A protein surface that mixes histidines, charged side chains, exposed backbone and a few greasy groups poses an awkward chemical problem. A binder has to cover the nonpolar parts while giving every polar group it buries something in exchange for the water it loses. The target here, a bacterial 6-carboxy-5,6,7,8-tetrahydropterin synthase, offers just such a surface, assembled from strands, loops and a bit of helix.

The target sequence is: MPIVKLNCIVTFAASHFLTKYKGKCENLHGHNYKLVITIEDTVKENGMAIDFKDIKQIAEDKVLKIVDHRHLNDIIDNPSAENLAVWVWDKLKNDLPLIKLTVFETEDYYCEYEGK

The starting design, a 70-residue minibinder, is: DDELVESFEKAVKEGKKLFRWLDENGVVIIERQGDKYGVALYSKKKNKWKNSVVSLENAKIELKEWIREQ

Co-folded model of the target and the binder:
Amino acid sequence: MPIVKLNCIVTFAASHFLTKYKGKCENLHGHNYKLVITIEDTVKENGMAIDFKDIKQIAEDKVLKIVDHRHLNDIIDNPSAENLAVWVWDKLKNDLPLIKLTVFETEDYYCEYEGK
Amino acid sequence: DDELVESFEKAVKEGKKLFRWLDENGVVIIERQGDKYGVALYSKKKNKWKNSVVSLENAKIELKEWIREQ
């Protein structure tokens, strides 16, 4: 049976600040984050892998309802794109066959995390 | 809205470091950073953030402008 990679894109709006070496904080910033959820699944006998609506619903329930329209420092310690990616992985790993998360903080800056 | 500005002014008077406001128009986050204020304003209508570091008085002005733009 064929193996496919499926990508589900969701977005959310959140703010953060980052703590640098010796406890110095960077300025507060709000971002329109984009999260690309990459999974691997088999095409079943009915010609379908996991339904895109189910992937999106899981992401909404496990991630977006927690972070969207929020200040990330209330949720995640030192919420860099990297730490956010790891946090999201932990939230989704038991519900989806994840192979990669991609977190865009801006259009030009992103972090990929593969679970290691 | 005057309620949002008054709520921020109350938070400042109470010495709070972080002010958060969420409504149907968006998100307001304002953090005291020494003698200045970090201001992050999200508009749902525009799907856009405005970020600045300003004086207390300019933070109030930006907040009033944000309210007016909704």

Every structure and binding effect here is a model prediction, and experiments might tell a different story. The starting design, which the model cannot place on the target with confidence, serves as the first running best. Each mutant is built on the running best of the moment and compared with it.

Carrying Tyr42Phe, the complex with the target is predicted to be about as stable as the running best. The mutation removes a hydroxyl from the binder's third strand and keeps the ring. Neither version has a dependable position on the target, so there are no contacts to compare, and the starting design stays.

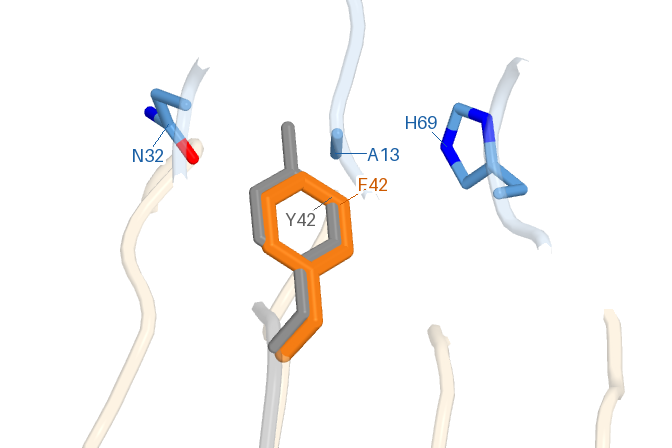
Tyr42Phe is shown with target Ala13, Asn32 and His69, with the old side chain gray, the new one orange and target residues blue. Throughout, dashed lines are the polar contacts of just the one model drawn; some don't hold up in repeat predictions, and the text doesn't count them.

With Leu22Arg in place, the target is engaged far better in the model than by the running best. The binder now takes up a well-defined position, with Arg22, on its first strand, lying against the target's His69 and Arg70. Arginine's flat guanidinium group can stack on histidines and even on other arginines, which may help. Still, it puts a positive charge near Arg70, and the contacts don't fully explain so large a gain. This mutant becomes the running best.

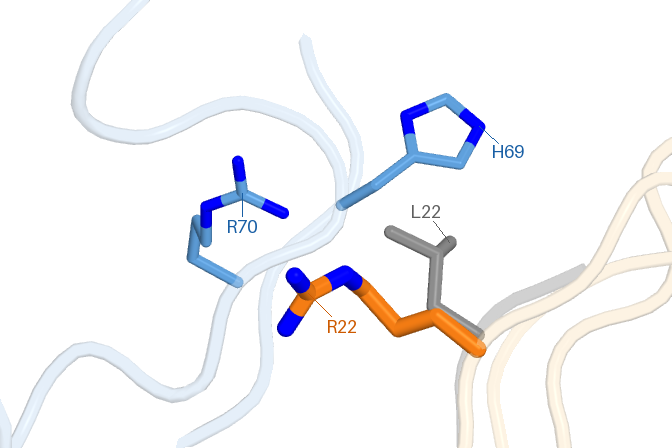
Leu22Arg is shown with target His69 and Arg70.

For Val39Leu, Tyr42Met, Trp49Tyr and Asn51Thr together, the prediction is much weaker binding. In the running best, binder Val39 only grazes target Leu28, while Tyr42 rests on Ala13 and His69. On the fourth strand, Trp49 covers target Ala13, Ala14, Ser15, Gly30 and His31, and hydrogen-bonds to Asn32 and the His31 backbone. Nearby Asn51 meets His29 and bonds to the Gly30 backbone. The mutant has no reliable placement, and this comparison cannot say which mutation is responsible.

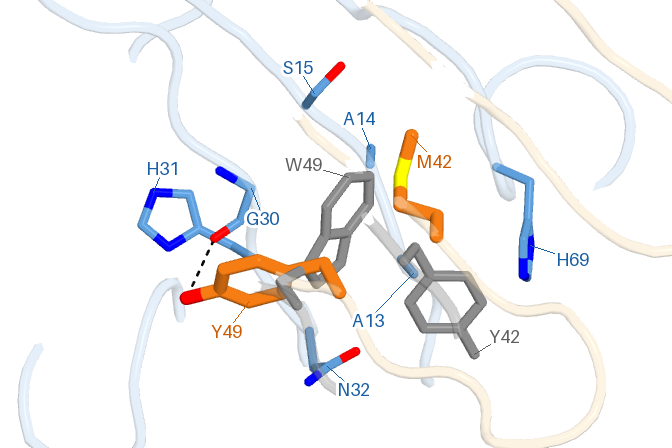
Trp49Tyr and Tyr42Met are shown with target Ala13 to Ser15, Gly30 to Asn32, and His69.

The Val27Ala variant should bind much less tightly than the running best, according to the model. Val27, on the binder's second strand, sits against target His69, and with alanine the docking becomes uncertain. Valine's branched side chain both fills space and favors strand structure, so the loss could come from the interface, the binder's fold, or both.

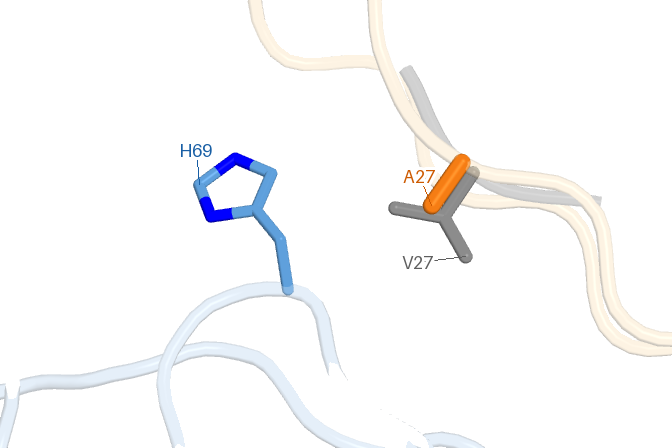
Val27Ala is shown with target His69.

Carrying Asn51Thr alone, the modelled complex appears far less stable than the running best. Asparagine's contact with target His29 and its hydrogen bond to the Gly30 backbone give way to an ill-defined arrangement. Threonine is polar too, but its hydroxyl sits closer to the main chain and probably cannot stand in for the amide. This mutation was therefore already a serious liability in the earlier combination.

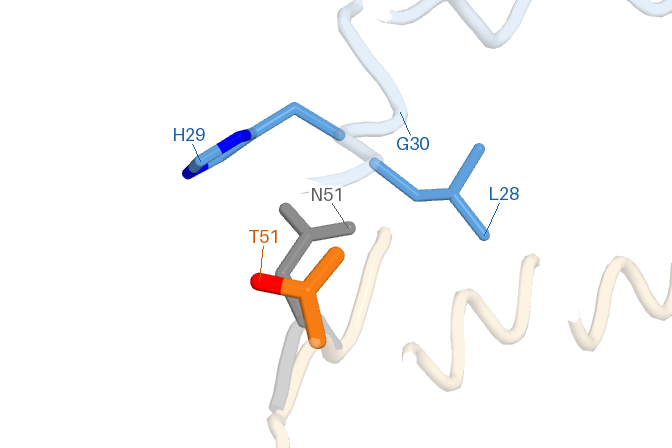
Asn51Thr, laid onto the earlier design's pose, is shown with target Leu28, His29 and Gly30.

With Arg20Ala in place, predicted engagement is worse than for the running best. Arg20, on the binder's first strand, forms a salt bridge with Asp74 in a target helix. Alanine has neither the charge nor the reach for it, and the model is no longer sure where the binder sits. The ion pair seems to be doing useful work.

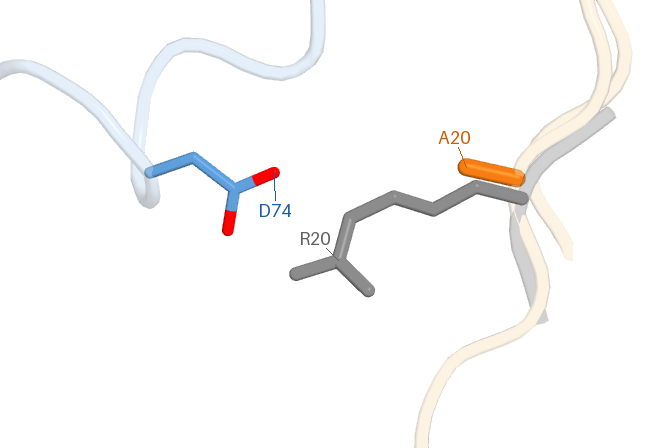
Arg20Ala is shown with target Asp74.

For Tyr42Val, the computed verdict is a large drop in binding. The tyrosine touches both Ala13 and His69, which are far apart in the target's sequence, whereas the valine mutant finds no settled position. Valine suits a strand, but it is likely too short to span that gap.

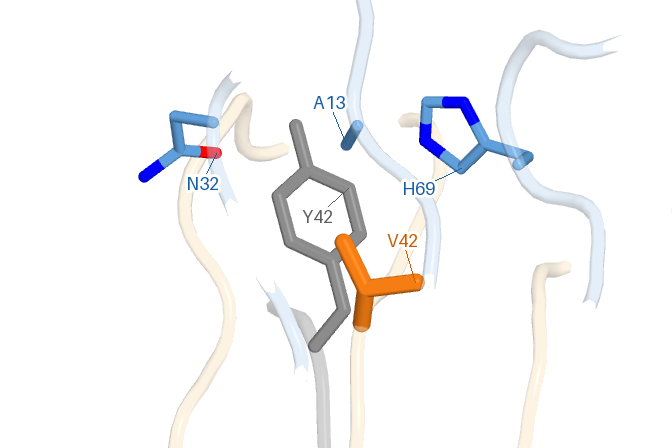
Tyr42Val is shown with target Ala13, Asn32 and His69.

The Tyr42Met variant is expected to bind far less tightly than the running best. Again the ring's contacts with target Ala13 and His69 give way to uncertain docking. Methionine is longer than valine and also hydrophobic, so length and greasiness appear insufficient. A flat, rigid ring may be what fits here.

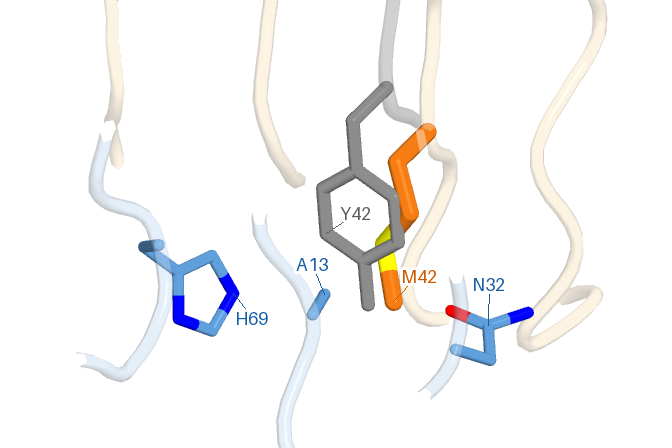
Tyr42Met is shown with target Ala13, Asn32 and His69.

Carrying Ile30Lys, Glu31Gln, Lys44Met and Asn47Glu, the complex is predicted to be much less stable. Beforehand, binder Ile30 brushes target Leu28, Glu31 lies against Phe17, the loop residue Lys44 leans on His69, and Asn47 makes a backbone hydrogen bond with Asn32. Afterward, no placement is trustworthy. Each mutation alters a charge, and one puts lysine in a hydrophobic strand position, but their effects can't be separated.

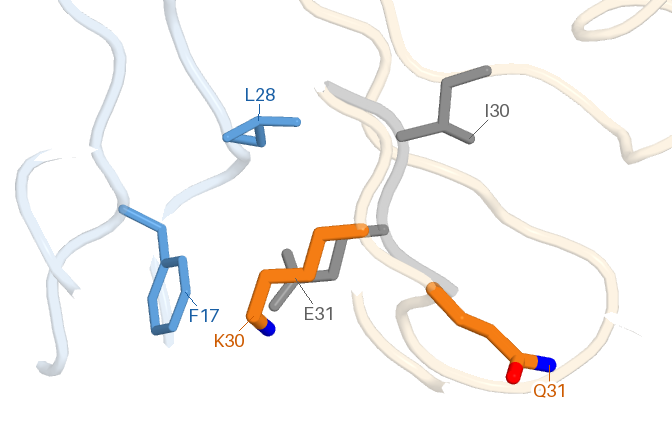
Ile30Lys and Glu31Gln, laid onto the earlier design's pose, are shown with target Phe17 and Leu28.

With Asn51Ser in place, the model has the target engaged far worse than by the running best. As with threonine, the binder loses its defined position, and with it the contacts to target His29 and Gly30. Serine is unbranched, so threonine's methyl group is unlikely to be the whole problem. Both results suggest a need for the reach and geometry of asparagine's amide.

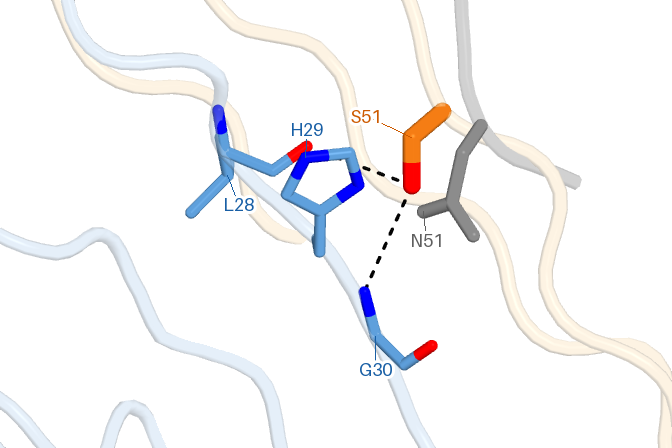
Asn51Ser is shown with target Leu28, His29 and Gly30.

For Arg20Asp, the prediction is weakened binding. The binder still docks, but the salt bridge to target Asp74 is replaced by one carboxylate close to another. Repulsion is a natural suspect, although neutral alanine also fares worse, so the missing positive charge is the simplest explanation for both.

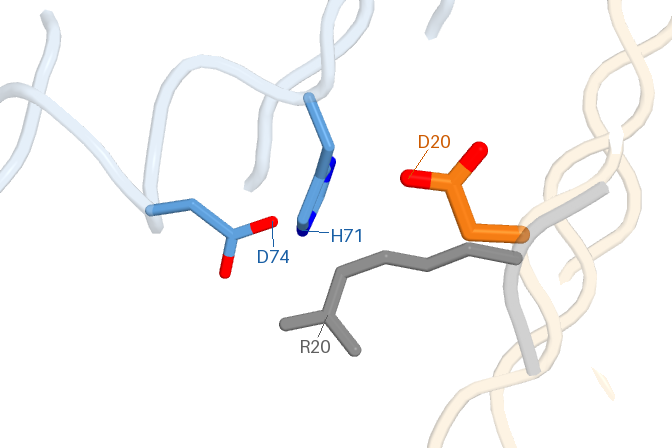
Arg20Asp is shown with target His71 and Asp74.

The variant combining Arg20His, Arg22Trp, Val39Ile and Trp49His should, by the model's estimate, bind much less tightly. It gives up the arginine paired with target Asp74, the arginine beside His69 and Arg70, and the broad indole over Ala13 to Ser15. It also alters the valine that skims Leu28. Histidine is smaller than tryptophan and usually uncharged, making it a doubtful substitute at either position. The docking becomes unreliable, with several plausible causes.

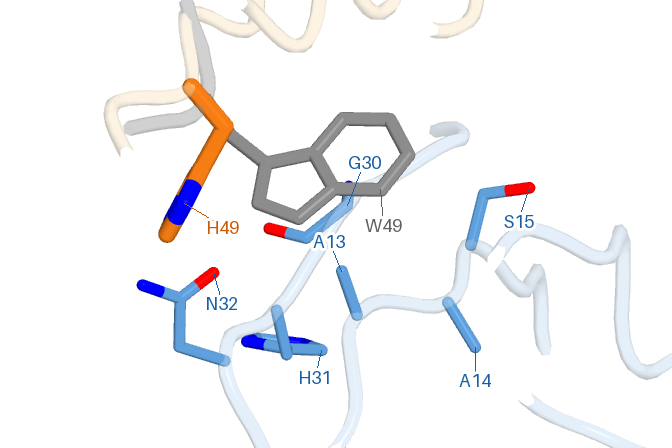
Trp49His, laid onto the earlier design's pose, is shown with target Ala13 to Ser15 and Gly30 to Asn32.

Carrying Lys44Leu, the computed complex appears less stable than the running best. Lysine and leucine both rest against target His69 from this binder loop, so the contacts don't explain the decline. Simply making the position more hydrophobic does not seem to pay.

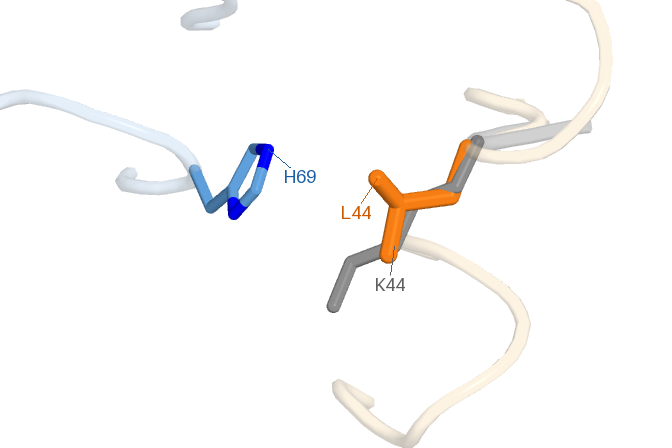
Lys44Leu is shown with target His69.

With Arg22Trp, Ala40Leu, Tyr42His and Asn47Gln in place, predicted engagement is far worse. The original residues meet the target at His69 and Arg70, at Leu28, at Ala13 and His69, and at Asn32, respectively. The mutant cannot be placed with any assurance. Leucine may crowd the spot where little Ala40 meets Leu28, but the changes at binder positions 22 and 42 are just as suspect.

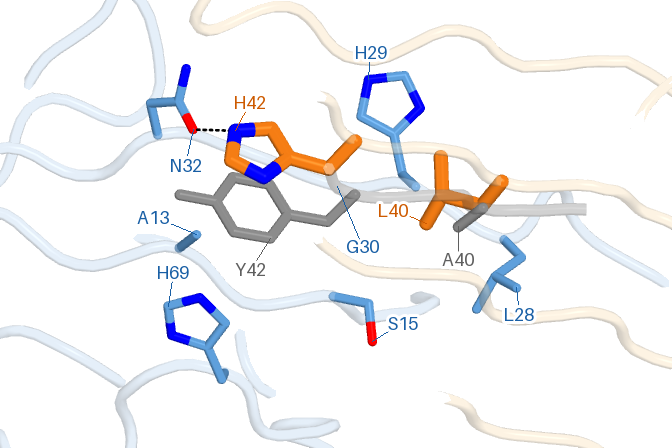
Ala40Leu and Tyr42His are shown with target residues including Ala13, Leu28 and His69.

For Glu31Arg, the model calls binding greatly improved. On the binder's second strand, glutamate touches target Phe17, while arginine reaches both Phe17 and Leu28. Binder Gln33 also gains hydrogen bonds to target Asn27 and the Leu28 backbone. Arginine's long, partly nonpolar side chain plausibly covers this hydrophobic patch better, and its charge suits an aromatic neighbor more than a carboxylate does. This mutant takes over as the running best, carrying Leu22Arg and Glu31Arg.

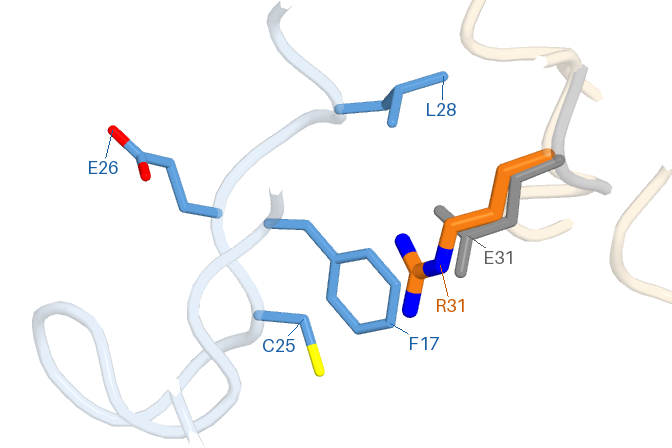
Glu31Arg is shown with target Phe17, Cys25, Glu26 and Leu28.

The variant with Arg20Tyr, Val27Met, Arg31Gln and Asn51Tyr is expected to bind far less tightly than the running best. It replaces the binder's partners for target Asp74, for His69, for Phe17 and Leu28, and for His29 and Gly30, and no dependable placement emerges. Every one of these positions has already proved sensitive on its own, so the damage may well be shared.

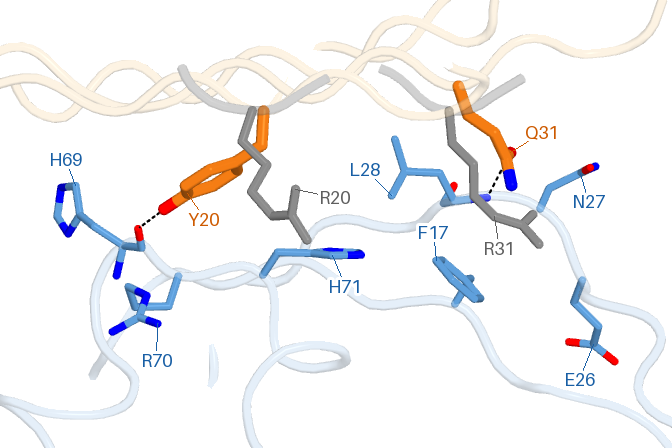
Arg31Gln and Arg20Tyr are shown with target residues including Phe17, Leu28 and His71.

Carrying Arg20Lys, Ile29Val, Tyr42Phe and Lys44Ile, the complex is predicted to be more stable than the running best. Lys20 keeps the salt bridge to target Asp74 and adds contact with His71. The smaller Val29 lets go of His71 but stays on Leu28. Phe42 meets Ala13 and His69 just as tyrosine did, and Ile44 remains against His69. These mutations largely preserve the chemistry of the interface, and none can be credited individually. All four pass into the new running best.

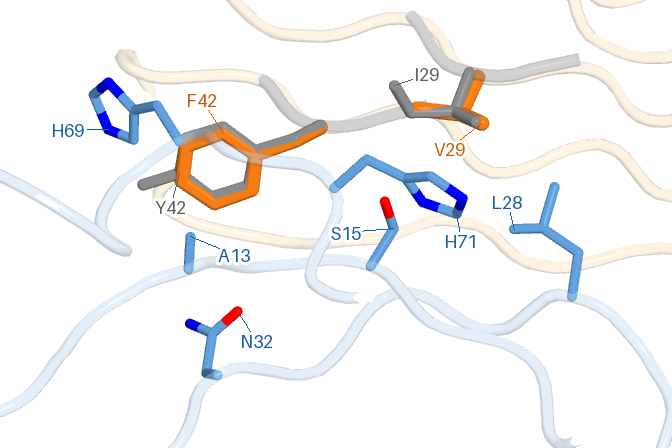
Tyr42Phe and Ile29Val are shown with target residues including Ala13, Leu28, His69 and His71.

With Phe42Arg in place, the target is engaged far worse in the model. Arginine keeps contact with target Ala13 and trades the ring's snug fit against His69 for hydrogen bonds to His69 and Asn32. New hydrogen bonds need not mean a better interface. Here they probably fail to repay the cost of confining a charged group and losing the aromatic ring.

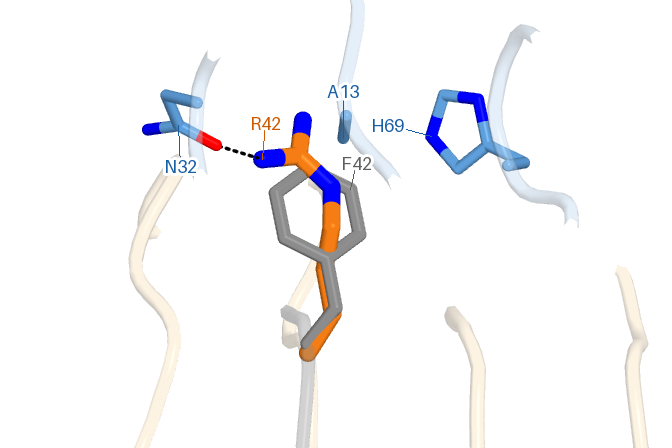
Phe42Arg is shown with target Ala13, Asn32 and His69.

For Leu18Val, Lys20Leu, Arg31Glu and Phe42Asn together, predicted binding is greatly weakened. Binder Val18 grazes target Phe17 as well as His71, which leucine already brushed. Leu20 loses the salt bridge and only skims His71 and Asp74. Asn42 hydrogen-bonds to His69 but gives up the ring's contacts, while Glu31 still touches Phe17 and Leu28.

Elsewhere in the binder, Arg22 swaps its fit against target His69 for a bond to that residue's backbone, Val29 picks up His71, and Gln33 loses its hydrogen bonds to Asn27 and Leu28. The decline agrees with the single mutants at positions 20, 31 and 42, though it can't be divided among them.

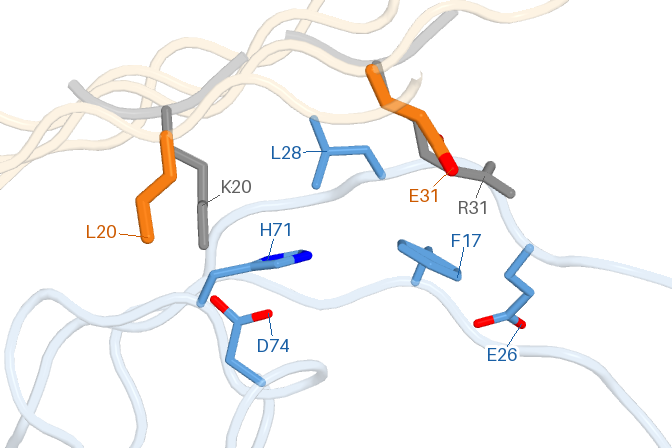
Arg31Glu and Lys20Leu are shown with target Phe17, Glu26, Leu28, His71 and Asp74.

The best design overall carries Arg20Lys, Leu22Arg, Ile29Val, Glu31Arg, Tyr42Phe and Lys44Ile. It is predicted to bind far better than the starting design, through an interface modelled with confidence.

Its sequence is: DDELVESFEKAVKEGKKLFKWRDENGVVVIRRQGDKYGVALFSIKKNKWKNSVVSLENAKIELKEWIREQ

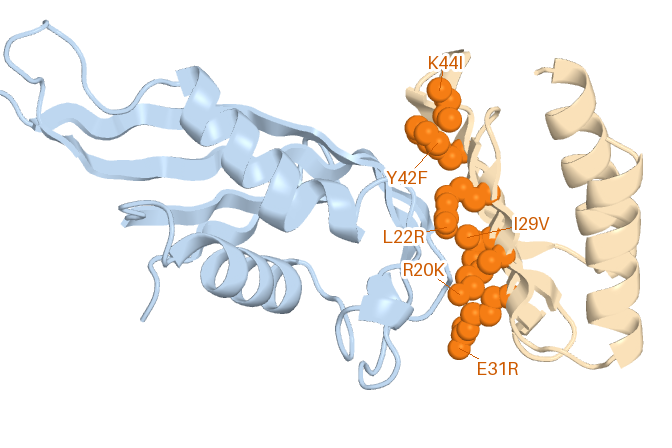
The whole final complex is shown with the target pale blue, the binder pale orange and side chains that differ from the start as orange spheres.

For this target, the predictions favor a binder sheet that surrounds His69 with close-fitting side chains: arginine at position 22, valine at 27 and a tyrosine or phenylalanine ring at 42, which also reaches Ala13. Ile44 joins them, though its own contribution is unknown. They favor arginine at 31 over the target's Phe17 and Leu28, with Val29 and Ala40 also against Leu28, Gln33 bonding to the same loop, and Val53 beside Asn27.

On the polar side, they favor lysine or arginine at 20 to pair with target Asp74, and asparagine at 51 to reach the Gly30 backbone. Binder Asn47 bonds to Asn32, and Trp49 makes broad contact with the target's strands, so both look worth keeping, although neither is tested alone. What the predictions disfavor is removing the positive charge at 20, returning to leucine at 22 or glutamate at 31, shrinking 27 to alanine, putting leucine at 44, offering a short hydroxyl at 51, or trading away the ring at 42, even for extra hydrogen bonds.